The target is a YolD-like family protein from Niallia.

Target sequence: MRSLELDEDKWNDIDVLIHEAMEYNQLLKYSLYNNGYINTLIGRTVYIDYLNNQLRIQDEKDYIHYVSFRKLVDVERA

Starting binder, a 67-residue minibinder: RRALAERAERLLRRLRRERLPYEEVVREVRREFEPEVRVRARELPGGRAAVTLLDDEGRKLMHSPLQ

Structure prediction before any mutation:
Amino acid sequence: MRSLELDEDKWNDIDVLIHEAMEYNQLLKYSLYNNGYINTLIGRTVYIDYLNNQLRIQDEKDYIHYVSFRKLVDVERA
Amino acid sequence: RRALAERAERLLRRLRRERLPYEEVVREVRREFEPEVRVRARELPGGRAAVTLLDDEGRKLMHSPLQ
């Protein structure tokens, strides 16, 4: 499923949600596409890199995950 | 592009370490990137800064809150 890459409106809604969550340092639930499966990551975005199309997400164990925009299926409040 | 990303990371790391107030953070970021890169900033709760870098067409390049 590639709705995020094909739906600019949904990406803009996700971008707004991420910006809001970064503002208040809130945890989000990220649905990520990997090899035919959707996995969940709980964390907070600490940096958005629009040049490399990549989020840096710090999980609850403080590990940093580098997540490509193209793998991001959905984002919602945790 | 690569050089811009490296410059941004280096500056933001320094600004976080120095814990500067909002106005000084904004001044430092503008000094580093303007006029070639547009800078937008907003003050966040707790005196933090949210910084967005944009190209000359208004497309976002980077967004980061700073402590």

Every structure and outcome described here was computed, with each effect inferred by comparing predicted interfaces, and none was measured.

## R16V in helix 1

R16V, in the binder's first helix, came out level with the starting design in the prediction. The starting design had no reliable modelled placement on the target, so the arginine's role could not be read. The small, nonpolar valine found no consistent partner, and the starting design remained the template.

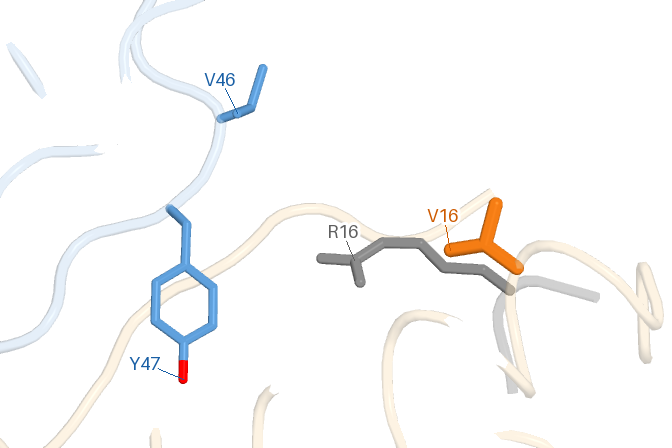
Binder substitution R16V near target V46 and Y47, with the old side chain in gray, the new one in orange and target residues in blue. Here and below, any dashes link polar atoms that lie close in one sampled model; a bond that most other predictions lack is treated as absent in the text.

## K60E in a loop

K60E reversed the charge of a binder loop residue and was predicted to bind worse. Neither version settled into a trustworthy position on the target, so no particular contact could account for the drop. The lysine stayed.

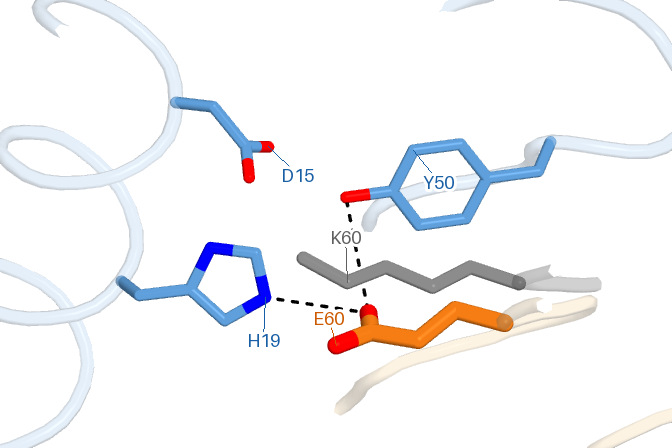
Binder substitution K60E, shown with target D15, H19 and Y50.

## K60T in the same loop

K60T put a short, neutral side chain at the same spot, and the variant came out behind in the prediction. Its placement was also uncertain. Since both an acid and a neutral residue trailed lysine, the positive charge or long reach may have mattered, and the template kept K60.

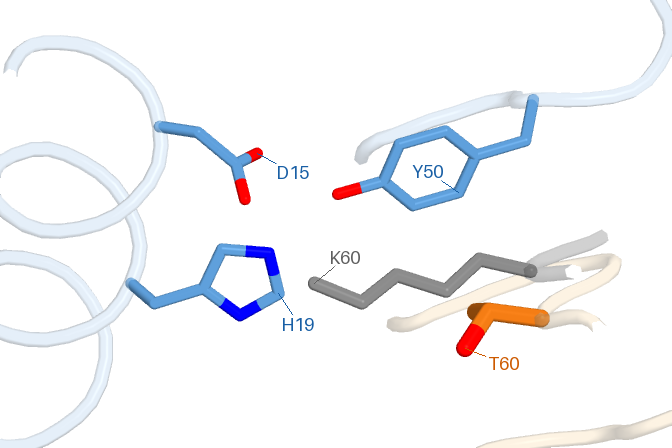
Binder substitution K60T beside target D15, H19 and Y50.

## E9D in helix 1

E9D shortened an acidic side chain in helix 1 by one carbon, and predicted affinity increased. Where the glutamate version had no dependable binding mode, binder D9 formed a salt bridge with target R56. Aspartate carries the same charge with less freedom to move, which may have helped hold the helix in one position. This variant became the template.

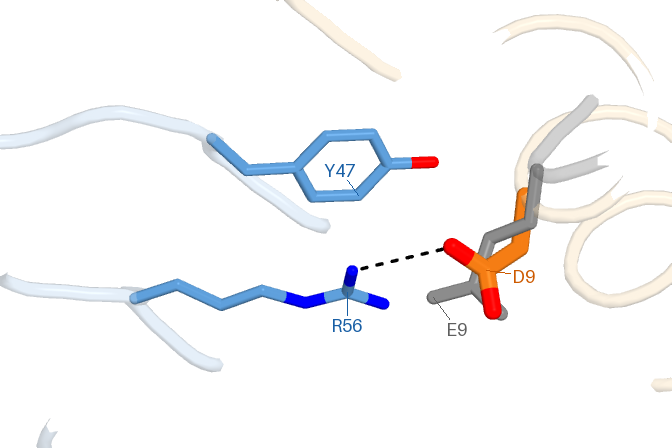
Binder substitution E9D with target Y47 and R56.

## L61F in strand 3

With L61F, in the binder's third strand, predicted affinity decreased sharply. The leucine had rested against target L51 while its backbone hydrogen-bonded to that of target Y50. With phenylalanine, the binder no longer had a reliable placement at all. A rigid aromatic ring was probably too bulky for a spot where the two backbones came so close, and L61 was retained.

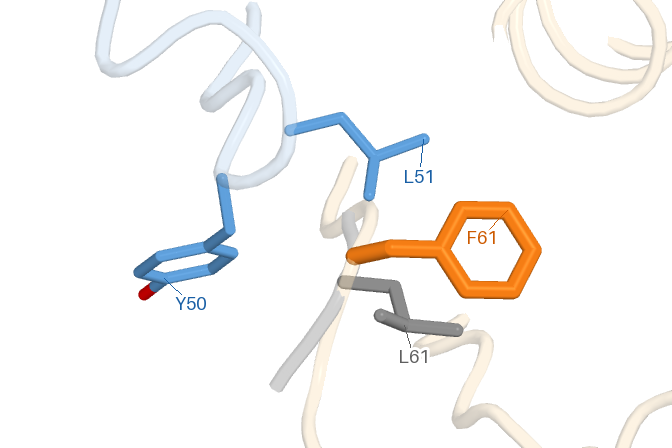
Binder substitution L61F next to target Y50 and L51.

## D9V in helix 1

The D9V variant was expected to be a weaker binder than the template. Valine has no charge with which to replace the aspartate's salt bridge to target R56, and the modelled complex became uncertain again. Taken with the glutamate result, this suggested that the position needed both a negative charge and a short side chain. D9 stayed.

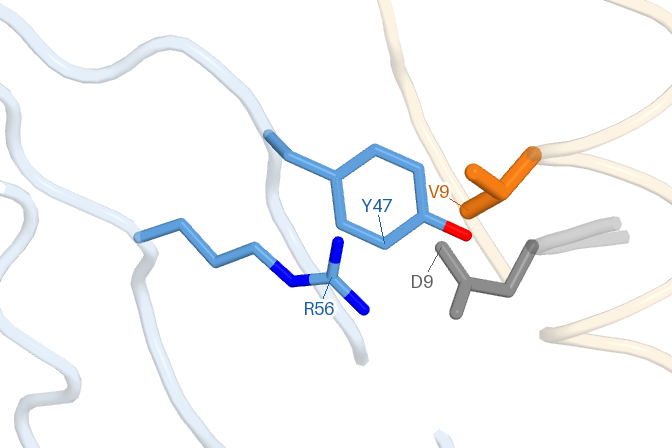
Binder substitution D9V, drawn with target Y47 and R56.

## P65V in strand 3

P65V, near the binder's C-terminus, came out far ahead in the prediction. Proline and valine both lay against target M22, and the only other change noted was that binder K60 stopped leaning on target H19, so the contacts did not explain a gain this large.

One plausible reason lay in the backbone. Proline restricts the chain and lacks an amide hydrogen, whereas valine favors the extended shape of a strand and still offers a nonpolar surface to methionine. V65 joined D9 in the template.

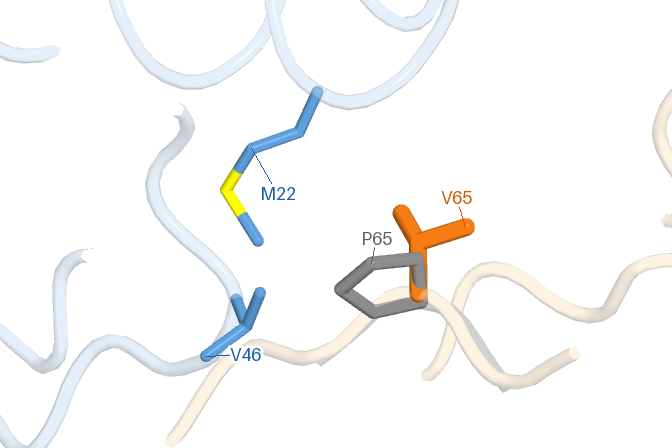
Binder substitution P65V alongside target M22 and V46.

## L12M in helix 1

The L12M variant was predicted to bind better. Binder position 12 sat against the ring of target Y47 both before and after, so no new partner accounted for the gain. Methionine is unbranched and more flexible than leucine, and its sulfur interacts well with aromatic rings, so it may have fitted the tyrosine more closely. M12 was carried forward.

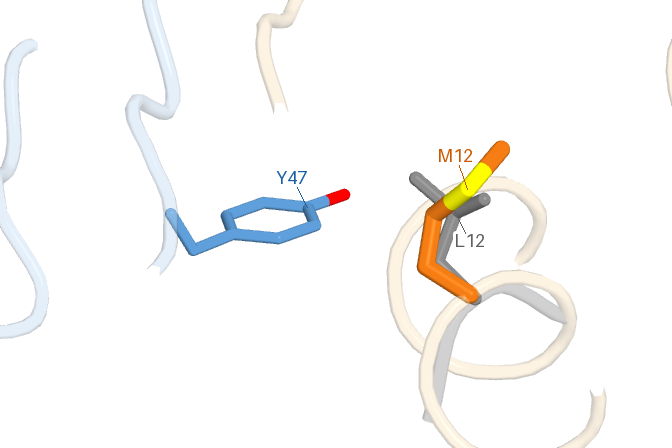
Binder substitution L12M with target Y47.

## V65G in strand 3

Removing a side chain with V65G decreased predicted affinity. Valine had made solid contact with target M22, while glycine only grazed M22 and V46 of the target. Binder R48 gained a hydrogen bond to the backbone of target M22, but this evidently did not compensate. Glycine likely cost both nonpolar contact and strand stability, and the template kept V65.

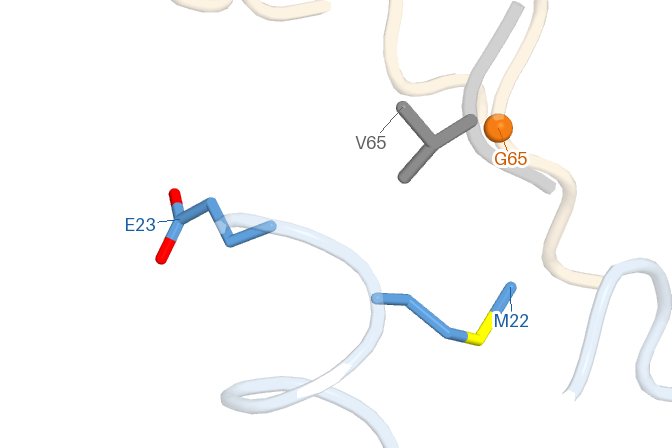
Binder substitution V65G near target M22 and E23.

## L4Y in helix 1

L4Y, near the start of helix 1, came out behind the template in the prediction. The leucine had nestled against target L51, but the tyrosine hardly reached it despite being larger. A compact aliphatic side chain seemed to match this target leucine better than a flat ring with a polar tip. L4 remained.

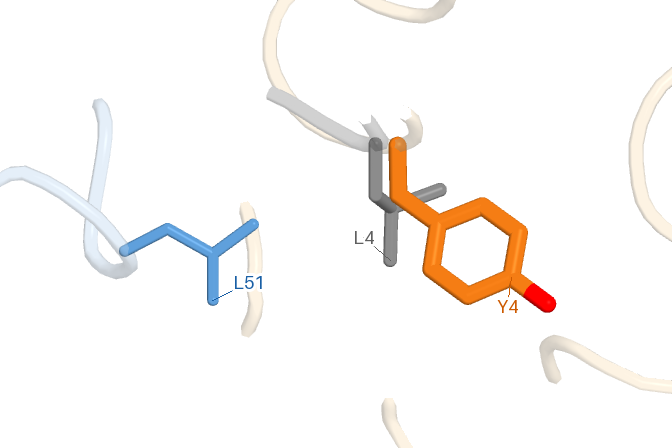
Binder substitution L4Y beside target L51.

## R16K in helix 1

R16K left predicted affinity essentially unchanged. In the template, binder R16 donated a hydrogen bond to the backbone of target V46, whereas lysine kept the charge but made no lasting contact. Valine had also made little difference here in the starting design, so that bond probably contributed little. The template was left as it was.

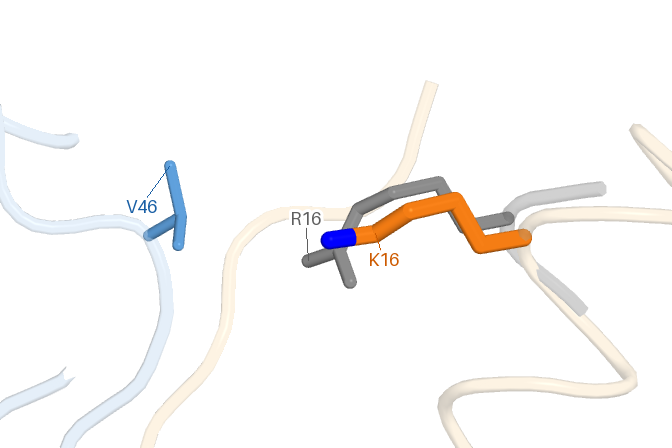
Binder substitution R16K with target V46.

## R2Q in helix 1

The R2Q variant was predicted to bind about as well as the template. Arginine and glutamine each just brushed target N52. With so little contact at this tip of the binder, losing the positive charge apparently mattered little, and the substitution was not adopted.

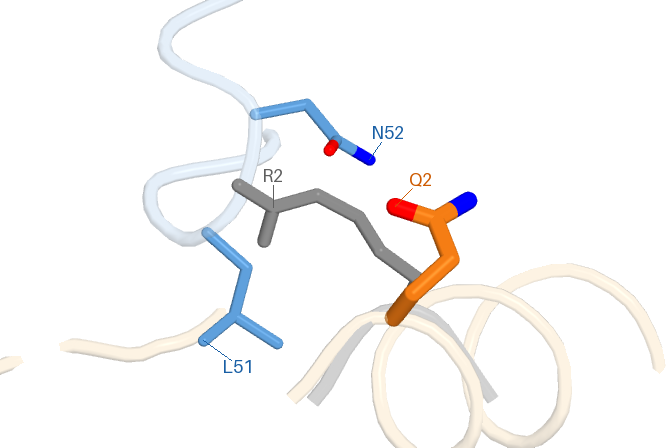
Binder substitution R2Q, shown with target L51 and N52.

## A8V in helix 1

A8V came out roughly even in the prediction. Alanine had only skimmed target Y47, and the larger valine did no more. Neighboring binder D9 lost its backbone hydrogen bond with target Y47, without an evident net cost. The extra bulk brought no useful packing, so A8 stayed.

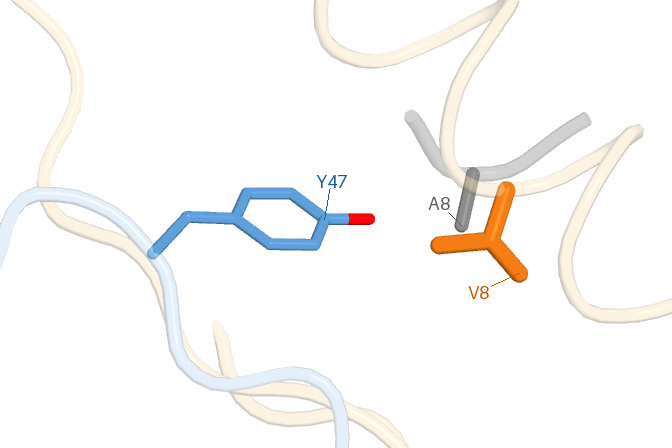
Binder substitution A8V next to target Y47.

## H63L in strand 3

The H63L variant was expected to be a weaker binder. Like the histidine, leucine packed against target H19, M22 and I48 and paired its backbone with target I48. It could not, however, reproduce the histidine's hydrogen bond to target H19.

The surroundings shifted too. Binder K60 gave up a salt bridge with target D15 and hydrogen-bonded to target H19 instead, while binder S64 lost its hydrogen bond to the backbone of target V46. Binder R48 gained a bond to the backbone of target M22, and binder V65 gained a backbone pairing with target V46. The decline could not be pinned on one contact, but histidine's ability to both pack and hydrogen-bond seemed to suit this partly polar site. H63 was kept.

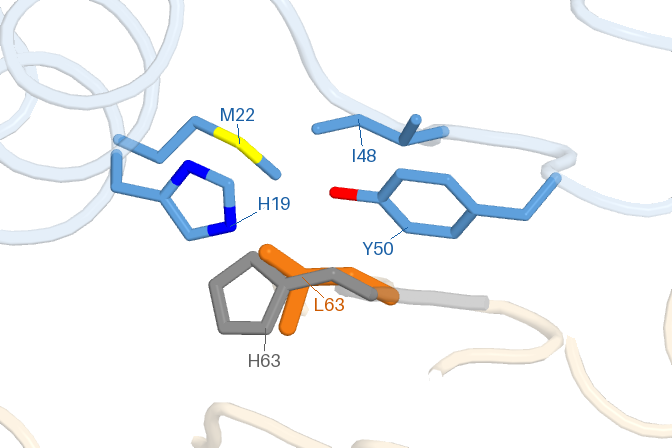
Binder substitution H63L among target H19, M22, I48 and Y50.

## L61I in strand 3

L61I made no real difference to predicted affinity. The leucine had formed backbone hydrogen bonds with target Y50 and L51, and isoleucine kept the one to Y50 along with the side-chain contact to L51. Set against the phenylalanine result, this suggested that size and aliphatic character mattered more than the exact branching. The template retained leucine.

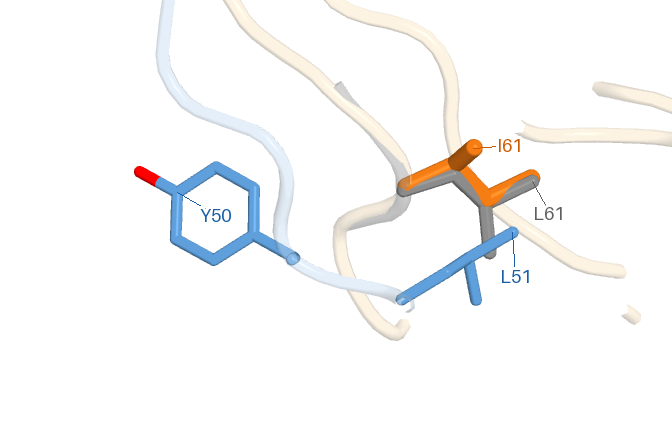
Binder substitution L61I with target Y50 and L51.

## R42S in strand 1

R42S, in the binder's first strand, finished level with the template in the prediction. Serine lost the arginine's salt bridge with target E23 and found no stable contact of its own, while binder K60 picked up a hydrogen bond to target H19. Either that bond offset the loss or the salt bridge was worth little, as is common for charge pairs exposed to water. R42 stayed.

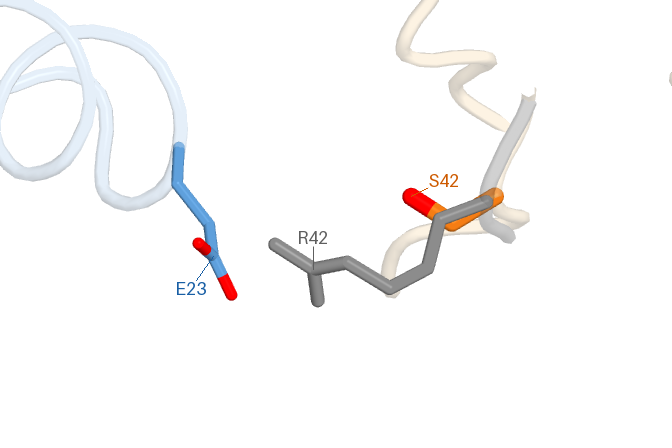
Binder substitution R42S near target E23.

## R42K in strand 1

The R42K variant was expected to bind about as strongly as the template. Lysine preserved the salt bridge that arginine had made with target E23. Because serine had fared similarly without it, binder position 42 appeared tolerant, and the template was unchanged.

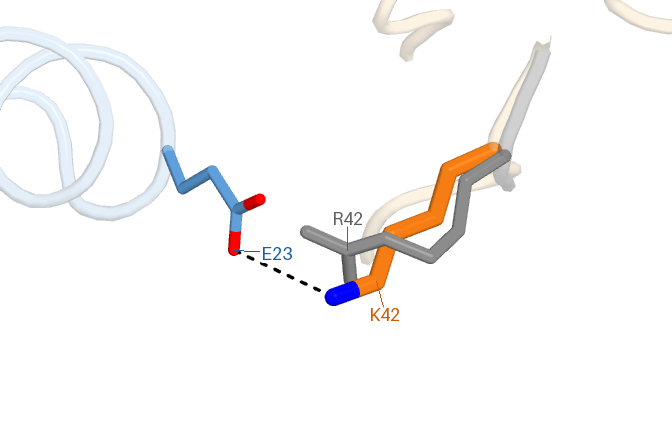
Binder substitution R42K, drawn with target E23.

## The resulting design

The best design overall carried E9D+L12M+P65V. It came out far ahead of the starting design in the prediction and had a confidently modelled interface.

Final binder: RRALAERADRLMRRLRRERLPYEEVVREVRREFEPEVRVRARELPGGRAAVTLLDDEGRKLMHSVLQ

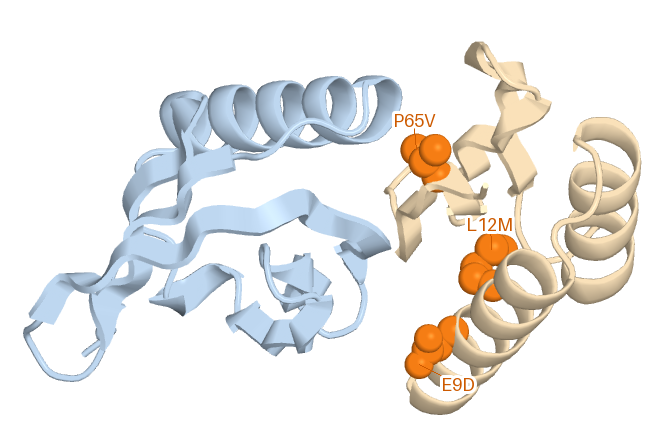
The final complex, with the target in pale blue, the binder in pale orange and the side chains that differ from the start as orange spheres.

## What this target wants

The predictions favored a binder that laid strand 3 along the target, with backbone hydrogen bonds from binder L61 to target Y50 and L51, and from binder H63 to target I48. On that strand, they preferred leucine or isoleucine at 61 against target L51, histidine at 63 to pack and bond with target H19, and valine at 65 against target M22. Lysine at binder position 60, which ended up paired with target D15, beat both alternatives, though only in the uncertain starting design.

Helix 1 supplied the other main contact surface. There the predictions favored leucine at binder position 4 against target L51, aspartate at 9 opposite target R56, and methionine at 12 on target Y47. Binder positions 2, 8, 16 and 42 tolerated the substitutions tried, even when a hydrogen bond or salt bridge disappeared.

The binder choices that the predictions disfavored were aromatic rings at 4 or 61, glutamate or valine at 9, glutamate or threonine at 60, a purely nonpolar leucine at 63, and proline or glycine at 65.